Design review of an antibody Fv against a Paragonimus integrase zinc-binding domain-containing protein

The target is an integrase zinc-binding domain-containing protein from Paragonimus skrjabini miyazakii, possibly a single domain of it.

Target sequence: MEKLEEQIRNGWPDNARQVSEIIRPYFKVRDELTIDSGLVFRGERLVIPRAARKLTMQEVHRSHLGVGSCTRCAKNTVYWPGMTSHIKGFVSTCTVCKQYKTRQPNELLRNEHHPQMIASM

Starting Fv, with VH and VL each numbered sequentially: VH: QVQLVQSGAEVKKPGSSVKVSCKASGGTFSNGAISWVRQAPGQGLEWMGGITPLRGTANYAQKFQGRVTITADESTSTAYMELSSLRSEDTAVYYCARGRGNQPTGTLGVWGQGTTVTVSS VL: QSVLTQPPSVSEAPRQRVTISCSGSSSNIGSYSVNWYQQLPGKAPKLLIYYNNNRHSGVSDRFSGSKSGTSASLAISGLQSEDEADYYCAAYDSSLNAAVFGGGTQLTVL

Predicted structure:
């Protein structure tokens, strides 16, 4: 994040090859990047440093909603390169969601003939 | 190419306020910061502050904090600088300048023609 | 007093080379890029050099910039009478969270 802030302070060269590899993923959105109160934004979206991306995805998926809902929530508030695919991977590997989905085959058999029994937490 | 046209010269009394306009034409208004720089007679350039139209946030030099207000109106492609509680020391030419990037503290690529503000009793 | 220090004036003969120095600190030139502006008499400033050594569009290759440590330099070769102007260095300063200018250097071509 400090190298991105430095690049923004210095401005942008004409070619992505003229910036460091760490910064290069931001080049295509460079016209939307700003610094405000020590934070980096893409428009209104807060740019999240690599170290905080997992915690951010945990917050976005707090209600265990699907990929579409989590992506829409994140796109309104935060940004980092590759964010959509990272959220997809995070949601797809969520153990809480997997445990709930794994139990549904057993509950489907019960639901055919009886009120659904609430199985999980 | 972006061009900046400023409002006309002003004569003001001490204790009053002045509001200088800066209209951008050619190019995209939101793709660069607008900064204000003044120059007292026979003196050097002094950065006052600027605005990032993309976020609508303004930054001010400490010397002017509390007396200067910088705003932008994207619908008219116009930035404004208002300086209050005028003193004779505020007599200067006031320039607006368009940044090469979105930081008002950065490189100033295009300059307006200047607006002379004279403060006298 | 300006945050960046420039000589108040320099002079040199036509067709010669002159350098204009700009001295700062680790909070500005030591960490951030330097810009140079030319102000012809009675005119608004215009950008000459950005990113320490990149010429702005339309600026003659007689102008060049450099930076070393906390100091920067503008060089003008092949001096012409139309180069008579005031020259300002500028940079971001992190301790002030502001743009800062040098005091300006008046160039005279003798």
């Amino acid at each position: 994040m400090e190298k991105l802030e430095e690049q923004i302070r210095n401005g942008w060269p004409d070619n992505a090859r003229q910036v460091s590899e760490i910064i290069r993923p931001y080049f295509k959105v460079r016209d939307e990047l700003t610094i405000d109160s020590g934070l980096v934004f893409r428009g209104e979206r807060l740019v999240i440093p690599r170290a905080a991306r997992k915690l951010t995805m945990q917050e976005v998926h707090r209600s265990h909603l699907g990929v579409g809902s989590c992506t829409r929530c994140a796109k309104n508030t935060v940004y980092w390169p590759g964010m959509t695919s990272h959220i997809k991977g995070f949601v797809s590997t969520c153990t809480v969601c997997k445990q709930y989905k794994t139990r549904q085959p057993n509950e489907l058999l019960r639901n055919e003939h009886h009120p659904q029994m609430i199985a999980s937490m | 190419q972006v061009q900046l046209v400023q409002s006309g010269a002003e004569v003001k009394k001490p204790g009053s306020s002045v509001k200088v306009s800066c209209k951008a034409s050619g190019g995209t208004f939101s793709n660069g910061a607008i900064s204000w720089v003044r120059q007292a007679p026979g003196q050097g350039l002094e950065w006052m502050g600027g605005i990032t139209p993309l976020r609508g946030t303004a930054n001010y030099a400490q010397k002017f904090q509390g007396r200067v207000t910088i705003t932008a109106d994207e619908s008219t492609s116009t930035a404004y600088m208002e300086l209050s509680s005028l003193r004779s020391e505020d007599t200067a030419v006031y320039y607006c300048a368009r940044g090469r990037g979105n930081q008002p503290t950065g490189t100033l690529g295009v300059w307006g023609q200047g607006t002379t503000v004279t403060v006298s009793s | 007093q300006s945050v960046l220090t420039q000589p108040p004036s320099v002079s040199e003969a036509p067709r010669q080379r002159v350098t204009i120095s700009c001295s700062g600190s680790s909070s500005n030139i030591g960490s951030y890029s330097v810009n140079w502006y030319q102000q012809l008499p009675g005119k608004a400033p215009k950008l000459l050099i950005y990113y320490n050594n990149n010429r702005h569009s339309g600026v003659s290759d007689r102008f060049s910039g450099s930076k070393s440590g906390t100091s920067a330099s503008l060089a003008i070769s092949g001096l012409q009478s139309e180069d008579e102007a005031d020259y300002y260095c500028a940079a971001y300063d992190s301790s002030l969270n502001a743009a800062v200018f040098g005091g300006g250097t008046q160039l005279t071509v003798l």

All structures and binding changes here are computed predictions, and none has been measured.

The first trial swaps VL Tyr92 to Arg. This CDR-L3 tyrosine lies against target Arg9 and hydrogen bonds to it. Predicted binding is greatly reduced, so the starting design remains the parent sequence, the best so far and the basis for the next swap. The variant cannot be placed reliably on the target, but a positive charge beside Arg9 would probably be repelled.

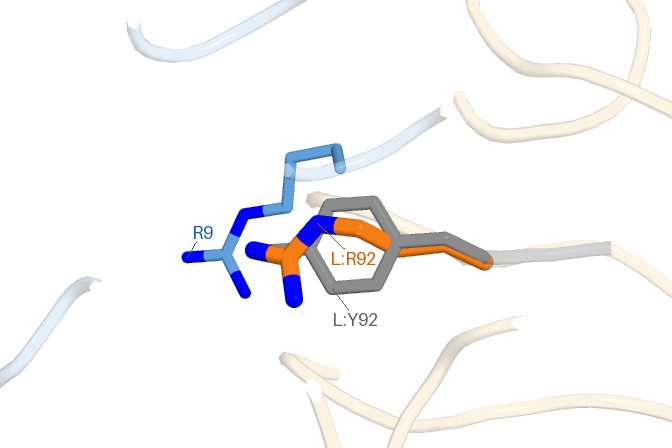
VL Tyr92 to Arg, overlaid on the earlier pose near target Arg9, with the old side chain gray, the new one orange and target residues blue. Each close-up shows one of several predicted models, with close polar atoms joined by dashes; the discussion ignores those that don't recur across predictions.

The next trial pairs VH Asn102 to Asp with VL Tyr92 to Asp. Asn102, in CDR-H3, hydrogen bonds to the backbone of target Asp31 and Leu33 and rests on Thr34, while Tyr92 meets Arg9. The pair is computed to be unfavorable and is dropped. The pose is too uncertain to read, and either swap could be responsible. Asp102 would lose a hydrogen bond donor and bring negative charge near target Asp31 and Glu32, while Asp92 gives up the aromatic ring.

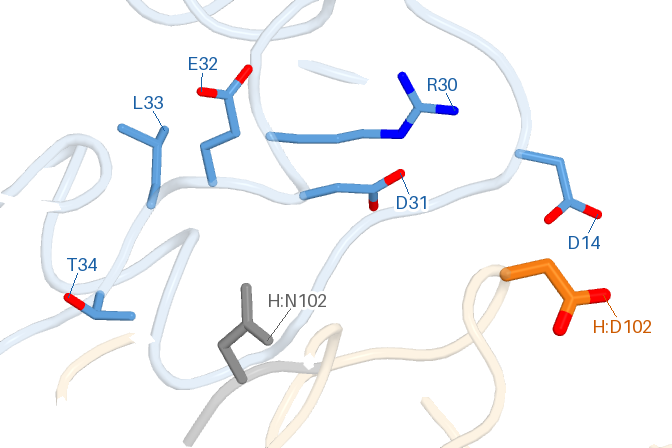
VH Asn102 to Asp, overlaid on the earlier pose beside target Arg30 through Thr34.

In CDR-L1, VL Tyr32 to Asp replaces another ring that leans on target Arg9. Predicted binding is improved, and Asp32 joins the parent sequence. It forms a salt bridge with Arg9, which likely outweighs the cost of sitting near the negative Glu6 on the same helix. Neighboring contacts shift too: VH Arg100 gains a hydrogen bond to the target Asn10 backbone, and VH Gln103 trades contact with Ile8 for Arg9.

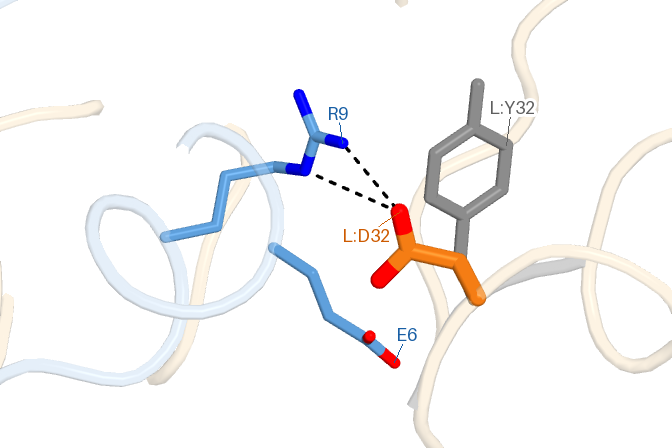
VL Tyr32 to Asp with target Glu6 and Arg9, the old binder overlaid on the new pose.

One residue along, VL Ser33 to Gln lengthens a residue that now hydrogen bonds to target Asn10 and, through its own backbone, to Glu6. This leaves predicted binding unchanged, and Ser33 stays. Gln33 keeps both bonds and adds close contact with both residues, while VH Thr52 loses touch with target Thr34. The added contact may only just pay for ordering a long, flexible side chain.

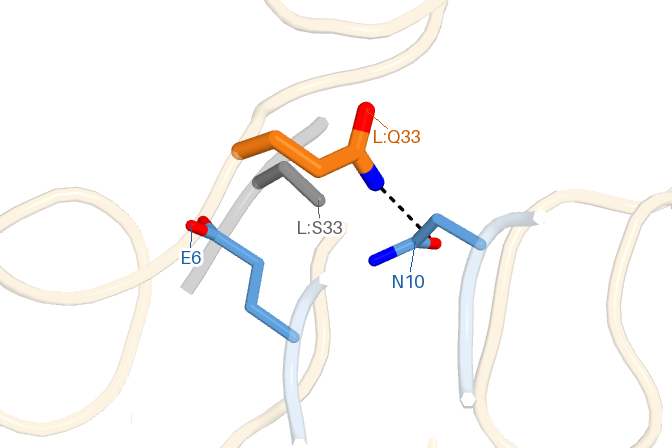
VL Ser33 to Gln beside target Glu6 and Asn10.

VL Tyr92 to Phe removes the hydroxyl from a ring that, in the current parent sequence, simply rests against target Arg9. The swap is computed to be neutral and is not kept. Phe92 makes the same contact, although VH Thr52 and Leu54 slip away from target Thr34. Set beside the Arg and Asp variants, this suggests that the ring is the useful part and the hydroxyl is dispensable.

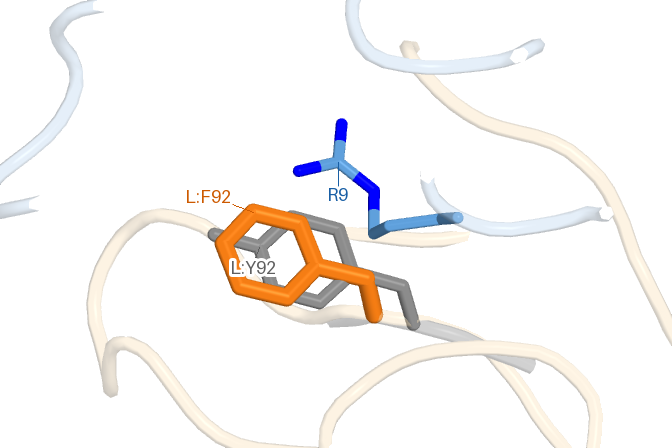
VL Tyr92 to Phe next to target Arg9.

The following trial combines VH Arg55 to Leu with VL Tyr51 to Asn. Arg55, in CDR-H2, forms salt bridges with target Asp36 and Glu44, hydrogen bonds to the Gly43 backbone, and lies across Thr34 and Phe41. Tyr51, in CDR-L2, covers target Glu6, Gln7 and Asn10. Predicted binding falls sharply, and both swaps are discarded. No dependable pose emerges. Leucine cannot make the polar contacts and asparagine offers less surface than tyrosine, but this trial cannot separate the two effects.

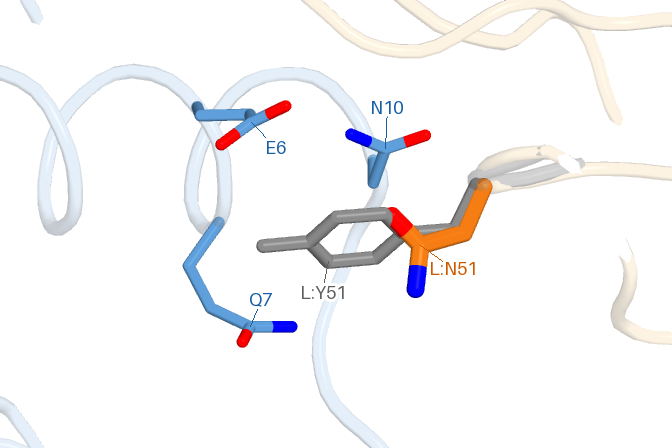
VL Tyr51 to Asn, overlaid on the earlier pose near target Glu6, Gln7 and Asn10.

VH Gly101 to Leu adds a side chain where CDR-H3 just brushes target Ile8, Arg9, Asn10 and Gly11. The change is computed to be strongly unfavorable, so glycine stays. The new contacts cannot be determined. The loop probably runs too close to the target to fit a leucine, or needs a backbone shape that glycine adopts more easily.

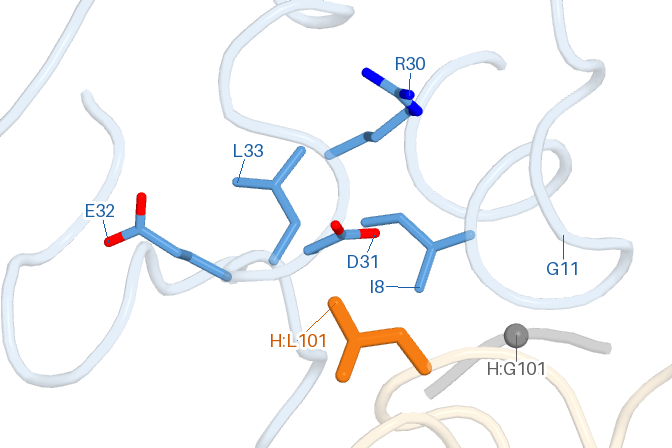
VH Gly101 to Leu, overlaid on the earlier pose among target Ile8, Gly11 and Arg30 through Leu33.

VH Arg55 to Leu is then tried alone, replacing the side chain that links target Asp36, Glu44 and Gly43 while covering Thr34 and Phe41. Predicted binding is greatly reduced, and the swap is rejected. The binder again has no well-defined placement. Leucine might still reach Phe41, but it offers nothing to the acidic residues. This swap is enough to account for the earlier paired loss, leaving the effect of VL Asn51 unknown.

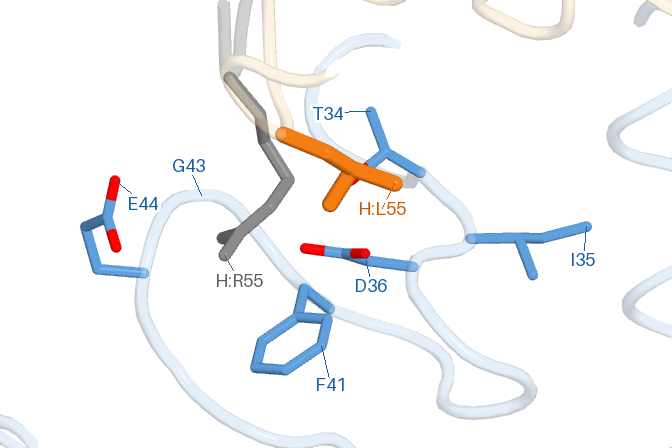
VH Arg55 to Leu, overlaid on the earlier pose near target Thr34, Asp36, Phe41, Gly43 and Glu44.

Another trial makes VH Arg55 to Asn together with VH Thr105 to Trp. Arg55 holds the same acidic patch, and Thr105, in CDR-H3, only grazes target Arg9. Together they are computed to be strongly unfavorable, and neither is carried forward. The modelled complex is unreliable. Asparagine is polar but lacks the reach and charge of arginine, which fits the leucine result, though crowding by the tryptophan could also contribute.

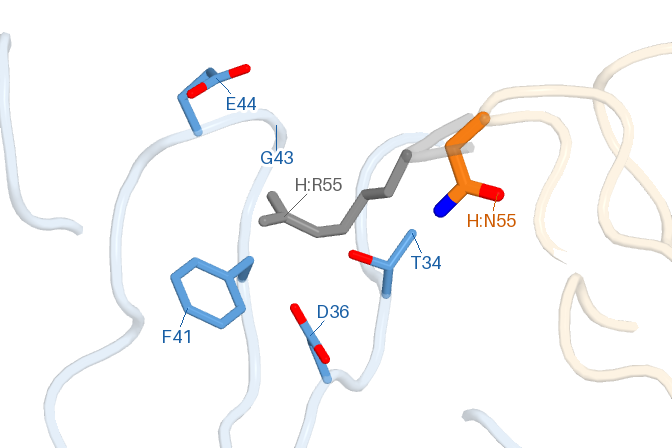
VH Arg55 to Asn with target Thr34, Asp36, Phe41, Gly43 and Glu44.

Next come VH Arg100 to Asn and VL Ser33 to Pro. Arg100, in CDR-H3, hydrogen bonds to the target Asn10 backbone, and Ser33 bonds to Glu6 and Asn10. Predicted binding is unchanged, so the parent sequence stands. Asn100 settles against target Gly11 and makes a backbone-to-backbone hydrogen bond with Trp12. Pro33 exchanges serine's hydrogen bonds for packing against Glu6 and Asn10, and VH Thr107 loses its bond to Asn10. Gains and losses may be cancelling.

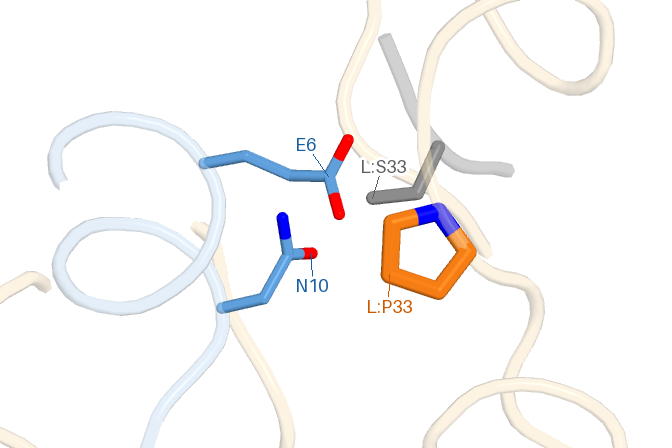
VL Ser33 to Pro beside target Glu6 and Asn10.

VL Ser33 to Ile puts a branched, nonpolar side chain in place of the serine that bonds to target Glu6 and Asn10. It is computed to be favorable and enters the parent sequence. Ile33 nestles against both residues without those hydrogen bonds, and VL Tyr51 draws back from Glu6 and Gln7. Glutamine and proline touch the same residues with no net gain, so contact alone is not the explanation. Isoleucine may bury more nonpolar surface while suiting the loop's shape.

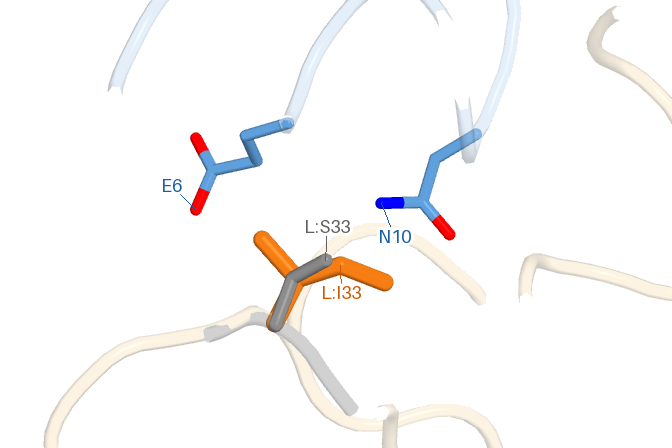
VL Ser33 to Ile beside target Glu6 and Asn10.

VH Leu54 to Tyr is tried alongside VH Gly101 to Leu. Leu54, in CDR-H2, sits against target Glu32 and Thr34, and Gly101 skims the stretch from Ile8 to Gly11. Predicted binding drops steeply, and the pair is set aside. There is no trustworthy pose to inspect. Leu101 causes a large predicted loss on its own, so the result says little about tyrosine at position 54.

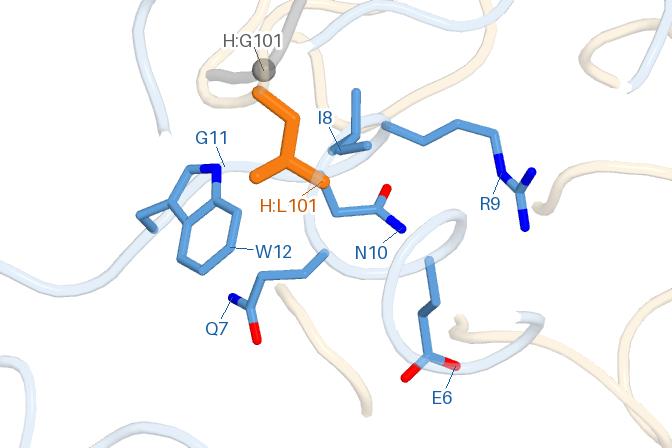
VH Gly101 to Leu, overlaid on the earlier pose along target Glu6 through Trp12.

The next trial joins VH Asn31 to Tyr with VH Pro53 to Leu. Asn31, in CDR-H1, makes only glancing contact with target Asp31, and Pro53, in CDR-H2, has no consistent partner on the target. Predicted binding is improved, and both swaps are adopted. Tyr31 lies against target Asp31 and hydrogen bonds to it, while Leu53 stays out of contact. VH Asn102 gains hydrogen bonds to the backbone of target Arg30 and Asp31, and VH Gln103 reaches Thr34. The gain could come from the tyrosine, from a reshaped CDR-H2, or from both.

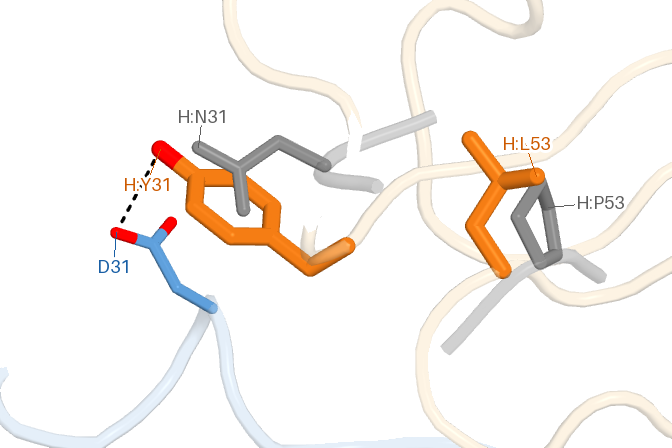
VH Asn31 to Tyr and VH Pro53 to Leu, with target Asp31.

VH Thr52 to Ile and VL Asn54 to Gln alter CDR-H2 and CDR-L2 residues that make no lasting contact with the target in this parent sequence. The pair makes no real difference to predicted binding and is not retained. Ile52 reaches target Thr34 and VH Arg55 lies closer against Asp36, while Gln54 remains clear of the target. Other binder residues already cover Thr34, so further contact there may add little.

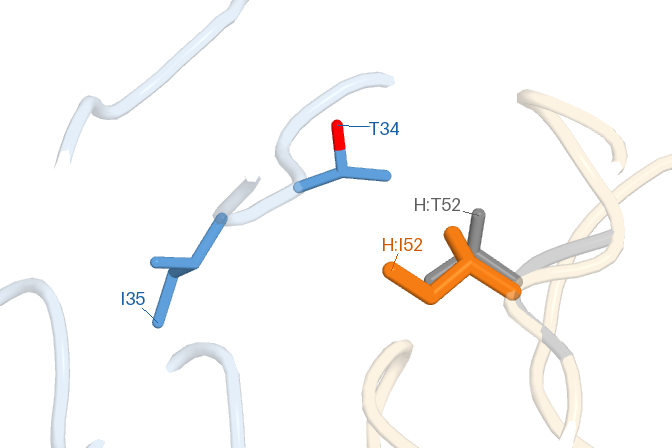
VH Thr52 to Ile near target Thr34 and Ile35.

VH Tyr31 to Asn restores the original residue in place of the ring that touches and hydrogen bonds to target Asp31, with VH Leu53 still present. Predicted binding is unchanged, and the parent sequence keeps Tyr31. Asn31 now hydrogen bonds to the backbone of target Asp31. Since the tyrosine can go at no clear cost, Leu53 is the likelier source of the earlier gain. It may act through loop conformation, as it has no direct contact to explain the effect.

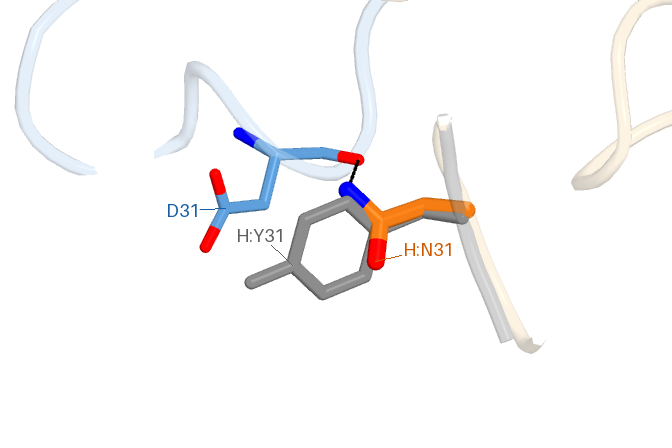
VH Tyr31 to Asn beside target Asp31.

VH Ser30 to Arg adds a positive charge at a CDR-H1 position that does not regularly touch the target. The swap is computed to be neutral and is left out. Arg30 finds no partner either, and VH Leu54 loses contact with target Thr34. The charge probably sits too far from the target's acidic residues to help.

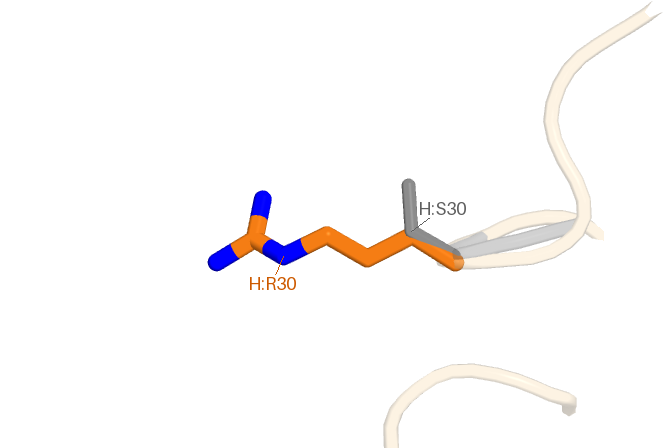
VH Ser30 to Arg, with no target residue near enough to be drawn.

The best design overall carries VH Asn31 to Tyr, VH Pro53 to Leu, VL Tyr32 to Asp and VL Ser33 to Ile. Its predicted binding is greatly improved over the start, and its interface is modelled with confidence.

Final sequence: VH: QVQLVQSGAEVKKPGSSVKVSCKASGGTFSYGAISWVRQAPGQGLEWMGGITLLRGTANYAQKFQGRVTITADESTSTAYMELSSLRSEDTAVYYCARGRGNQPTGTLGVWGQGTTVTVSS VL: QSVLTQPPSVSEAPRQRVTISCSGSSSNIGSDIVNWYQQLPGKAPKLLIYYNNNRHSGVSDRFSGSKSGTSASLAISGLQSEDEADYYCAAYDSSLNAAVFGGGTQLTVL

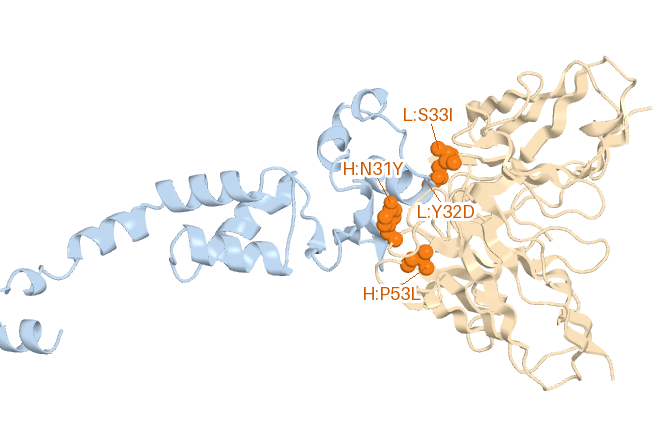
The whole final complex, with the target pale blue, the binder pale orange and side chains that differ from the start as orange spheres.

On the target's strand and neighboring loop, the predictions favor a long, positive side chain at VH 55, where arginine spans Asp36 and Glu44 and covers Phe41. On the helix bearing Arg9, they favor an acid at VL 32, an aromatic ring at VL 92, and a branched nonpolar residue at VL 33 against Glu6 and Asn10. Between these patches they favor keeping CDR-H3 close, with glycine at VH 101 and, less certainly, asparagine at VH 102 to bond with the target backbone. VH Gln103, VH Thr107 and VL Tyr51 also contact the target, but their individual worth is untested. Leucine appears helpful at VH 53, and VH 31 accepts tyrosine or asparagine. The predictions argue against removing the charge at VH 55, adding bulk at VH 101, or placing a positive residue at VL 92 opposite Arg9.